# Mutations of a nanobody directed at an Alteromonadales acyltransferase

Target, an acyltransferase from Alteromonadales (possibly a single domain): MIHYLVLVKRLLQKVFNSFLVRENCIKKNILISKGFNKSRKNTIRLVGSNIYFGKNCHVGANVTVSSFVMVASNVSFVGSDHDISNPDEVMFYSGRAEMRDIFLEDNVWIGHGAIVMDGVSVLEGSVVAAGSVVTKTFPKYSIIGGNPAKLIRSRL

Starting nanobody, numbered sequentially along the chain: QVQLVESGGGLVQAGGSLRLSCAASGFAISRVSVHWYRQAPGKEREWVAAISKDGARTHYADSVKGRFTISRDNAKNTVYLQMNSLKPEDTAVYYCNVVLRITTLLPKEYWGQGTQVTVSA

Structure prediction before any mutation:
């Protein structure tokens, strides 16, 4: 009886998540943990399969996710920054910078508590260390870490 | 009015090439990333490729990597999909897709009508 309750709960969660992200999470093997929050201004495209999101992830940018992607808990995708290009302008009244997309390629692992800025692609086979703030794109198979994140080393 | 129109589909033998176009009207295509999808009969629509709005980044499904190239010409308000080394399994209706926030509250998905690609053995 307990096993049936767990199976039903898991199935209901996948059905709910399928509506939340507008993808078939059962067929694509997509698992989204609790506390997932997507801004209504943004679109998430889960175009691959075998995708995992840890607890309390936040989607505040437009994100496209390919296959075999692991996003740990407390990861944030962040966009819509104020324009800071004119130091004589009060930032509270400055316009917003043009919003750009985030792409997570195949075989990517994003560590716990990382922040990924809009316009960044995390390229195939790369690892983002926990707590990193990723502000630019690095080569495929990179280990990326820090705030602001830098190339730690290649996996190749 | 926002509209996407795909063209350039047709019948081609395996190993051949086609170039698809996605022409936008009612908005500047430079405002958005553009995605190509395809749908074969009896199958779910599948993602094929994407290009960022500035064209600096392109991404491809594994099934098409090395054979397909997505590009954009913002001056012509058009995105292209160059398809080389075509296989019978590439047979599908091909669609372009954008998500655009017009002055309203929420982003809206827009799809073209699709263009048929048929690859004979």
């Amino acid at each position: 009886m307990i096993h049936y309750l767990v199976l039903v709960k898991r199935l209901l969660q996948k059905v709910f998540n399928s509506f939340l992200v507008r993808e078939n999470c059962i067929k694509k093997n997509i698992l989204i943990s609790k506390g997932f929050n997507k801004s209504r201004k943004n679109t998430i495209r889960l175009v691959g399969s075998n995708i995992y999101f840890g607890k309390n992830c936040h989607v505040g940018a437009n994100v496209t996710v390919s296959s075999f992607v692991m996003v740990a808990s407390n990861v944030s995708f962040v966009g819509s920054d104020h324009d800071i290009s004119n130091p004589d302008e009060v930032m509270f009244y400055s316009g917003r910078a043009e919003m750009r997309d985030i792409f997570l390629e195949d075989n990517v692992w994003i560590g716990h508590g990382a922040i990924v800025m809009d316009g960044v692609s995390v390229l195939e086979g790369s690892v983002v260390a926990a707590g990193s703030v990723v502000t630019k794109t690095f080569p495929k198979y990179s280990i990326i870490g820090g705030n602001p994140a830098k190339l730690i080393r290649s996996r190749l | 009015q926002v509209q996407l129109v795909e063209s350039g589909g047709g019948l081609v033998q395996a190993g051949g090439s086609l170039r698809l176009s996605c022409a936008a009207s009612g908005f500047a295509i430079s405002r958005v990333s553009v995605h190509w999808y395809r749908q074969a009969p009896g199958k779910e629509r599948e993602w094929v490729a994407a290009i960022s709005k500035d064209g600096a980044r392109t991404h491809y499904a594994d099934s098409v990597k090395g054979r397909f190239t997505i590009s954009r010409d913002n001056a012509k308000n058009t995105v292209y999909l160059q398809m080389n080394s075509l296989k019978p399994e590439d047979t599908a209706v091909y669609y372009c897709n954008v998500v655009l926030r017009i002055t309203t509250l929420l982003p809206k998905e827009y799809w073209g009508q699709g263009t048929q690609v048929t690859v004979s053995a």

All structures and binding effects described here were computed, and none was measured.

## Step 1: N97R

N97R was expected to weaken binding greatly relative to the parent, the best design so far and at this point the starting nanobody. Binder N97, in CDR3, had formed a hydrogen bond with R45, a strand residue of the target. The mutant could not be placed reliably on the target and was dropped. A long, positive side chain facing another arginine plausibly brought both crowding and repulsion.

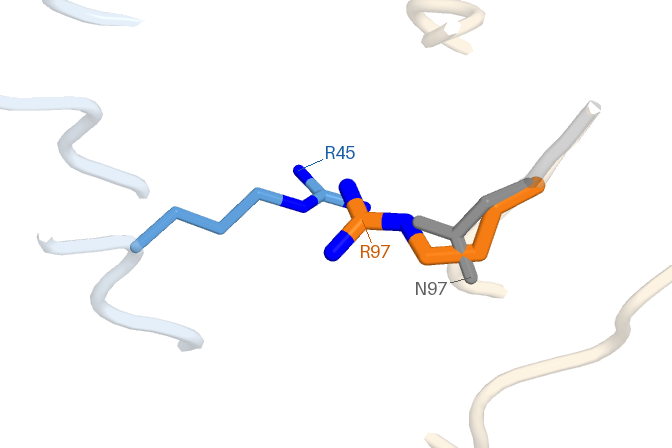
N97R overlaid on the parent's pose beside target R45, with the old side chain gray, the new one orange and the target blue. In every panel, a dashed line is a polar contact in that particular model; a bond that most other predictions lack is treated as absent in the text.

## Step 2: N97G

N97G was flagged as probably a far looser binder than the parent, and was not kept. Glycine removed the amide that had bonded to target R45, and no dependable complex emerged. Because glycine adds neither bulk nor charge, the result suggested that asparagine contributed something of its own, perhaps that hydrogen bond or support for the base of CDR3.

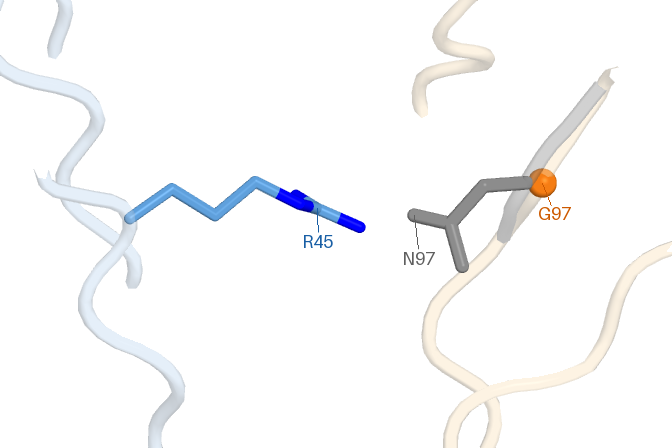
N97G overlaid on the parent's pose, with target R45.

## Step 3: N97Q

With N97Q in place, the parent was predicted to remain by far the better binder, and it was retained. Glutamine offers the same amide as asparagine on a side chain one carbon longer, yet the mutant's binding mode was uncertain. The bond to target R45 apparently depended on reach and geometry as well as on the chemical group.

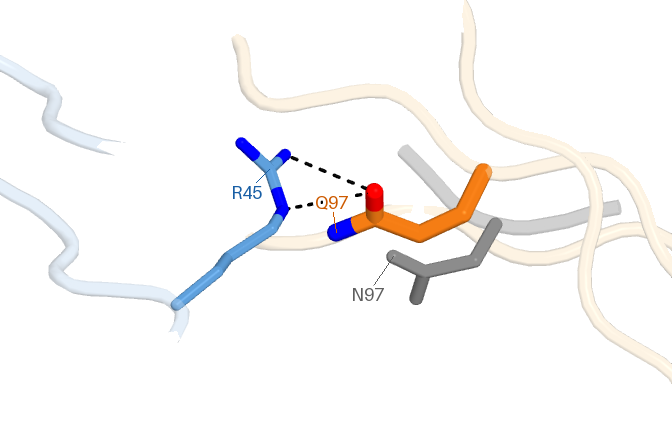
N97Q shown with target R45.

## Step 4: R57I

R57I was expected to weaken binding and was discarded. Binder R57, in CDR2, had rested against T137 in a target loop, whereas the isoleucine variant had no well-defined placement. A branched hydrocarbon with no capacity for hydrogen bonding may have been a poor match for this partly polar surface.

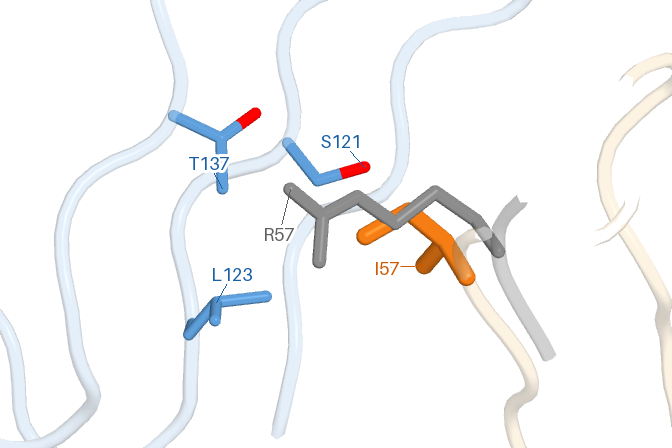
R57I shown with target S121, L123 and T137.

## Step 5: V98Y

V98Y was flagged as likely to bind much more loosely, so the parent stood. Binder V98, in CDR3, had only grazed target R45, and the mutant gave no trustworthy complex. So small a contact did not explain the loss. The valine may instead have helped to shape the loop in a way that a large aromatic ring could not.

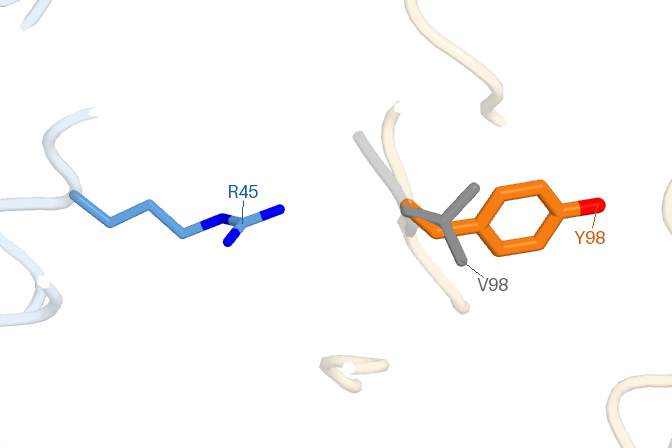
V98Y overlaid on the parent's pose, with target R45.

## Step 6: R101W

Against R101W, the parent was predicted to be much the stronger binder and was kept. Binder R101, in CDR3, had made only marginal contact with target loop residue K41. Tryptophan replaced a flexible, charged side chain with a rigid, bulky one, and the nanobody's position became uncertain. The original contact offered little explanation for an effect this large.

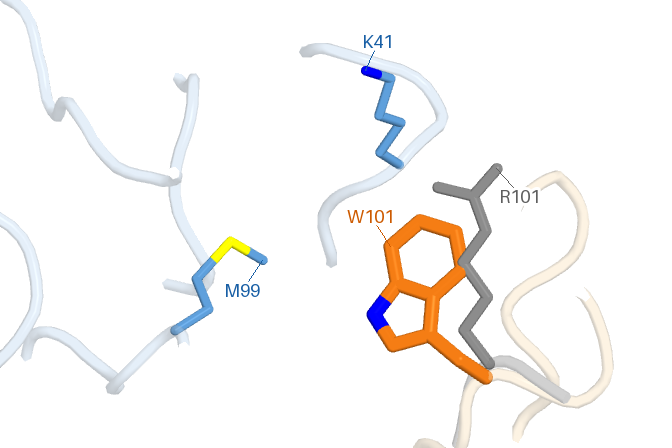
R101W overlaid on the parent's pose, with target K41 and M99.

## Step 7: V98D

V98D was expected to reduce binding sharply and was rejected. An aspartate near target R45 could in principle have turned the valine's faint contact into a salt bridge, but no credible complex was obtained. Together with V98Y, this suggested that binder position 98 needed a compact, nonpolar residue for the nanobody's own structure.

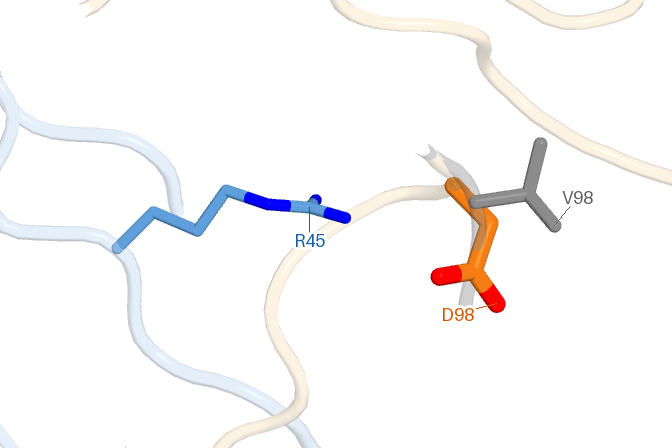
V98D overlaid on the parent's pose, with target R45.

## Step 8: V99L

V99L was flagged as probably indistinguishable from the parent in binding, and valine was retained. Binder V99, in CDR3, had lain against target strand residue T43, and leucine did the same. The site seemed to accept either aliphatic side chain, with no evident return on the extra carbon.

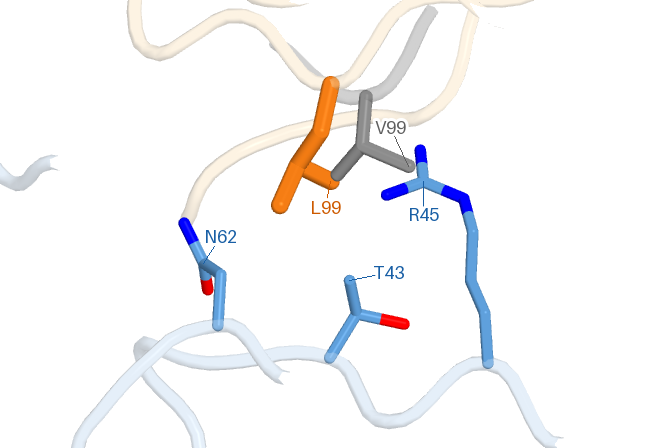
V99L shown with target T43, R45 and N62.

## Step 9: E109I

With E109I, the parent was predicted to stay the better binder and was carried on unchanged. Binder E109, in CDR3, had formed a salt bridge with target R22. Isoleucine could not supply that charge pairing, which may explain why the mutant lacked a convincing placement.

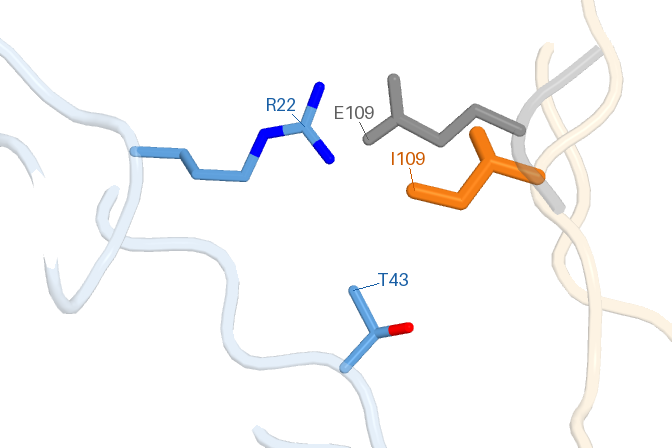
E109I shown with target R22 and T43.

## Step 10: R101K and P107R

R101K and P107R together were expected to weaken binding severely, and neither was kept. In the parent's CDR3, R101 had brushed target K41 and P107 had packed against it. The double mutant's binding mode was unresolved. R101K preserved the charge, while P107R removed a backbone constraint and added a positive charge near a target lysine. The latter was chemically the larger change, but the two effects could not be separated.

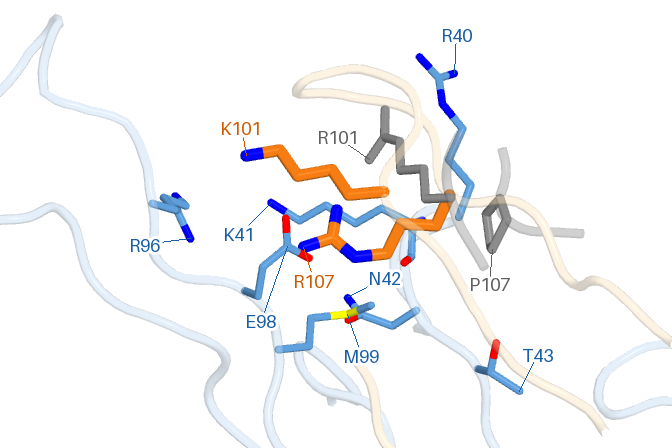
R101K and P107R shown with target R40, K41, N42, T43, R96, E98 and M99.

## Step 11: S33A and N97L

The pair S33A and N97L was flagged as probably far looser in binding than the parent, and was dropped. Binder S33, in CDR1, had hydrogen bonded to target D101, as binder N97 had to target R45. Both replacements were nonpolar, and no reliable complex remained. The result matched the other substitutions at position 97, so it revealed little about S33A alone.

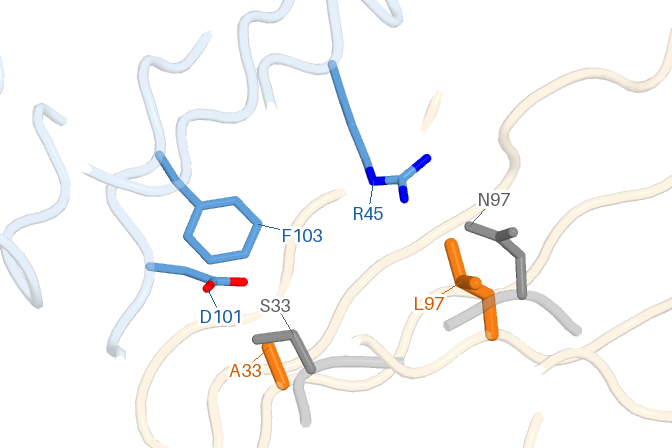
S33A and N97L shown with target R45, D101 and F103.

## Step 12: R57N

With R57N in place, the parent was predicted to be outperformed, and the mutant became the new parent. Arginine had packed against target T137, whereas the shorter asparagine only skimmed target S121 and T137. These lighter contacts did not account for the gain. The contrast with isoleucine suggested that a polar side chain suited this CDR2 position.

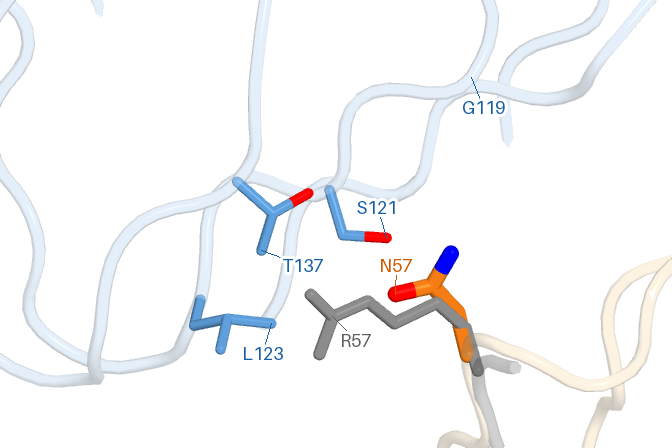
R57N shown with target G119, S121, L123 and T137.

## Step 13: R101A and L106Y

R101A with L106Y was expected to weaken binding, and the parent kept only R57N. In that parent, binder R101 lay against target M99, while alanine made just a glancing contact with target K41. Further along CDR3, tyrosine preserved the packing of L106 against target R40 and added a hydrogen bond to it. The lost M99 contact may have outweighed that bond, although neither mutation was tested alone.

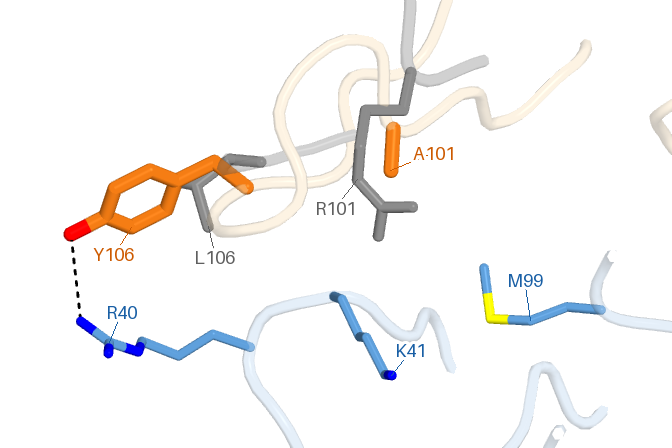
R101A and L106Y shown with target R40, K41 and M99.

## Step 14: V99P

V99P was flagged as likely to bind far more weakly than the parent and was not adopted. Valine had packed against target T43, but the proline variant could not be positioned with confidence. Since leucine had been tolerated, the likelier cause was the backbone: proline restricts its conformation and lacks an amide hydrogen, either of which could have distorted CDR3.

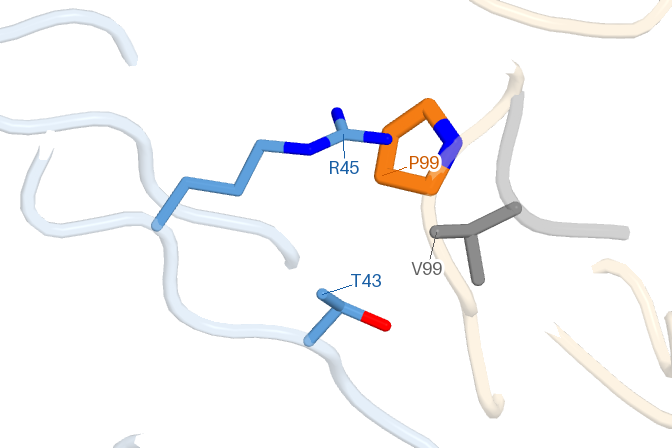
V99P overlaid on the parent's pose, with target T43 and R45.

## Step 15: S33K and K53R

Against S33K combined with K53R, the parent was predicted to be the better binder by a wide margin, and it stayed. Binder S33 had bonded to target D101. Binder K53, in CDR2, had bonded to the backbone of target M99 and leaned on target R100. The mutant yielded no dependable complex. Lysine may have been too long for the serine's place despite the nearby acid, or arginine may have sat poorly beside target R100; the paired change left this open.

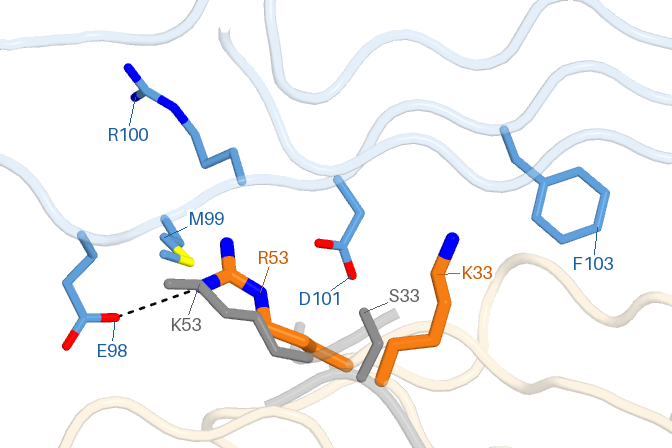
S33K and K53R shown with target E98, M99, R100, D101 and F103.

## Step 16: K53E and L105Y

K53E with L105Y was expected to strengthen binding greatly, and both joined R57N in the new parent. Binder K53 had placed a positive charge beside target R100. Glutamate kept the packing against that arginine and formed a salt bridge with it. It also exchanged the hydrogen bond to the target M99 backbone for one to the target D101 backbone, although this brought it near the like charge of D101.

In CDR3, L105 had grazed target K41, and tyrosine made similarly light contact with target R40 and K41. The contacts pointed to the charge reversal as the likelier source of the gain, but no variant isolated it.

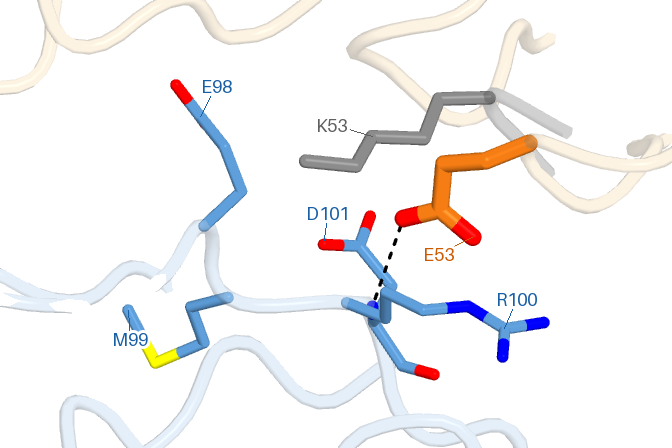
K53E shown with target E98, M99, R100 and D101.

## Step 17: N57R

N57R was flagged as probably a tighter binder than the parent and was adopted, restoring the original residue. Binder N57 had by then been resting against target S121. Arginine hydrogen bonded to S121 and to the backbones of target D101 and G119, and also lay against G119. In the starting design it had simply packed against T137. The preference between asparagine and arginine thus appeared to depend on context, perhaps because the mutations at 53 and 105 had shifted how CDR2 met the target.

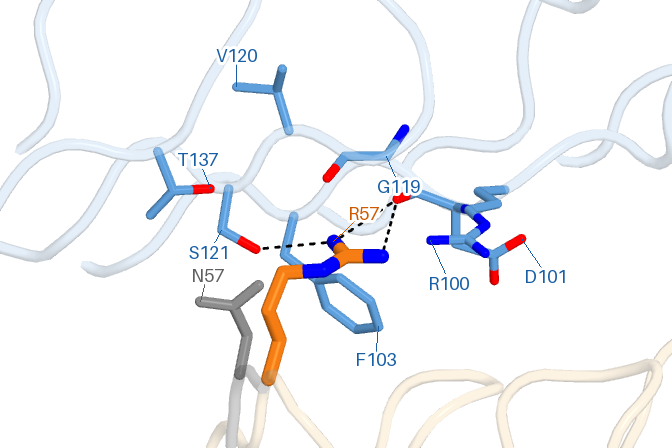
N57R shown with target R100, D101, F103, G119, V120, S121 and T137.

## Final design

The best design was the product of step 17: QVQLVESGGGLVQAGGSLRLSCAASGFAISRVSVHWYRQAPGKEREWVAAISEDGARTHYADSVKGRFTISRDNAKNTVYLQMNSLKPEDTAVYYCNVVLRITTYLPKEYWGQGTQVTVSA

It differed from the start only by K53E and L105Y, was predicted to bind far better, and had a confidently modelled interface.

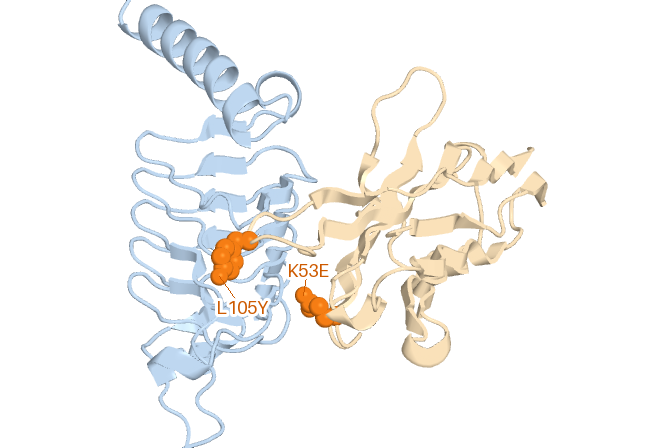
The final complex, with the target pale blue, the binder pale orange and the side chains that differ from the start as orange spheres.

## What the predictions favored for this target

The predictions favored polar partners around target R45, which in the final model hydrogen bonded to binder H35, Y37 and N97. No tested replacement matched the short amide at 97. The neighboring positions suited aliphatic residues: valine at 98, and valine or leucine at 99 against target T43.

Along the target loop from E98 to D101, the final model paired complementary groups. Binder R31 met target E98, binder E53 packed against target R100 while binder D54 formed a salt bridge with it, and binder S33 bonded to target D101. Position 57 favored a polar residue, with arginine preferred once E53 and Y105 were present.

Other contacts were never varied. Binder W47 covered target V47, and binder H35, A50 and H59 lay against target F103. Salt bridges joined binder E44 to target K27, and binder K65 to target D106 and E124. In CDR3, Y105, L106 and P107 packed against target R40 and K41, while R101 bonded to the K41 backbone.

The predictions argued against replacing binder N97, putting tyrosine or aspartate at 98 or proline at 99, and introducing isoleucine at 57 or 109. Every variant that changed binder S33, R101 or P107 also fared worse, although of these only R101W was tested alone.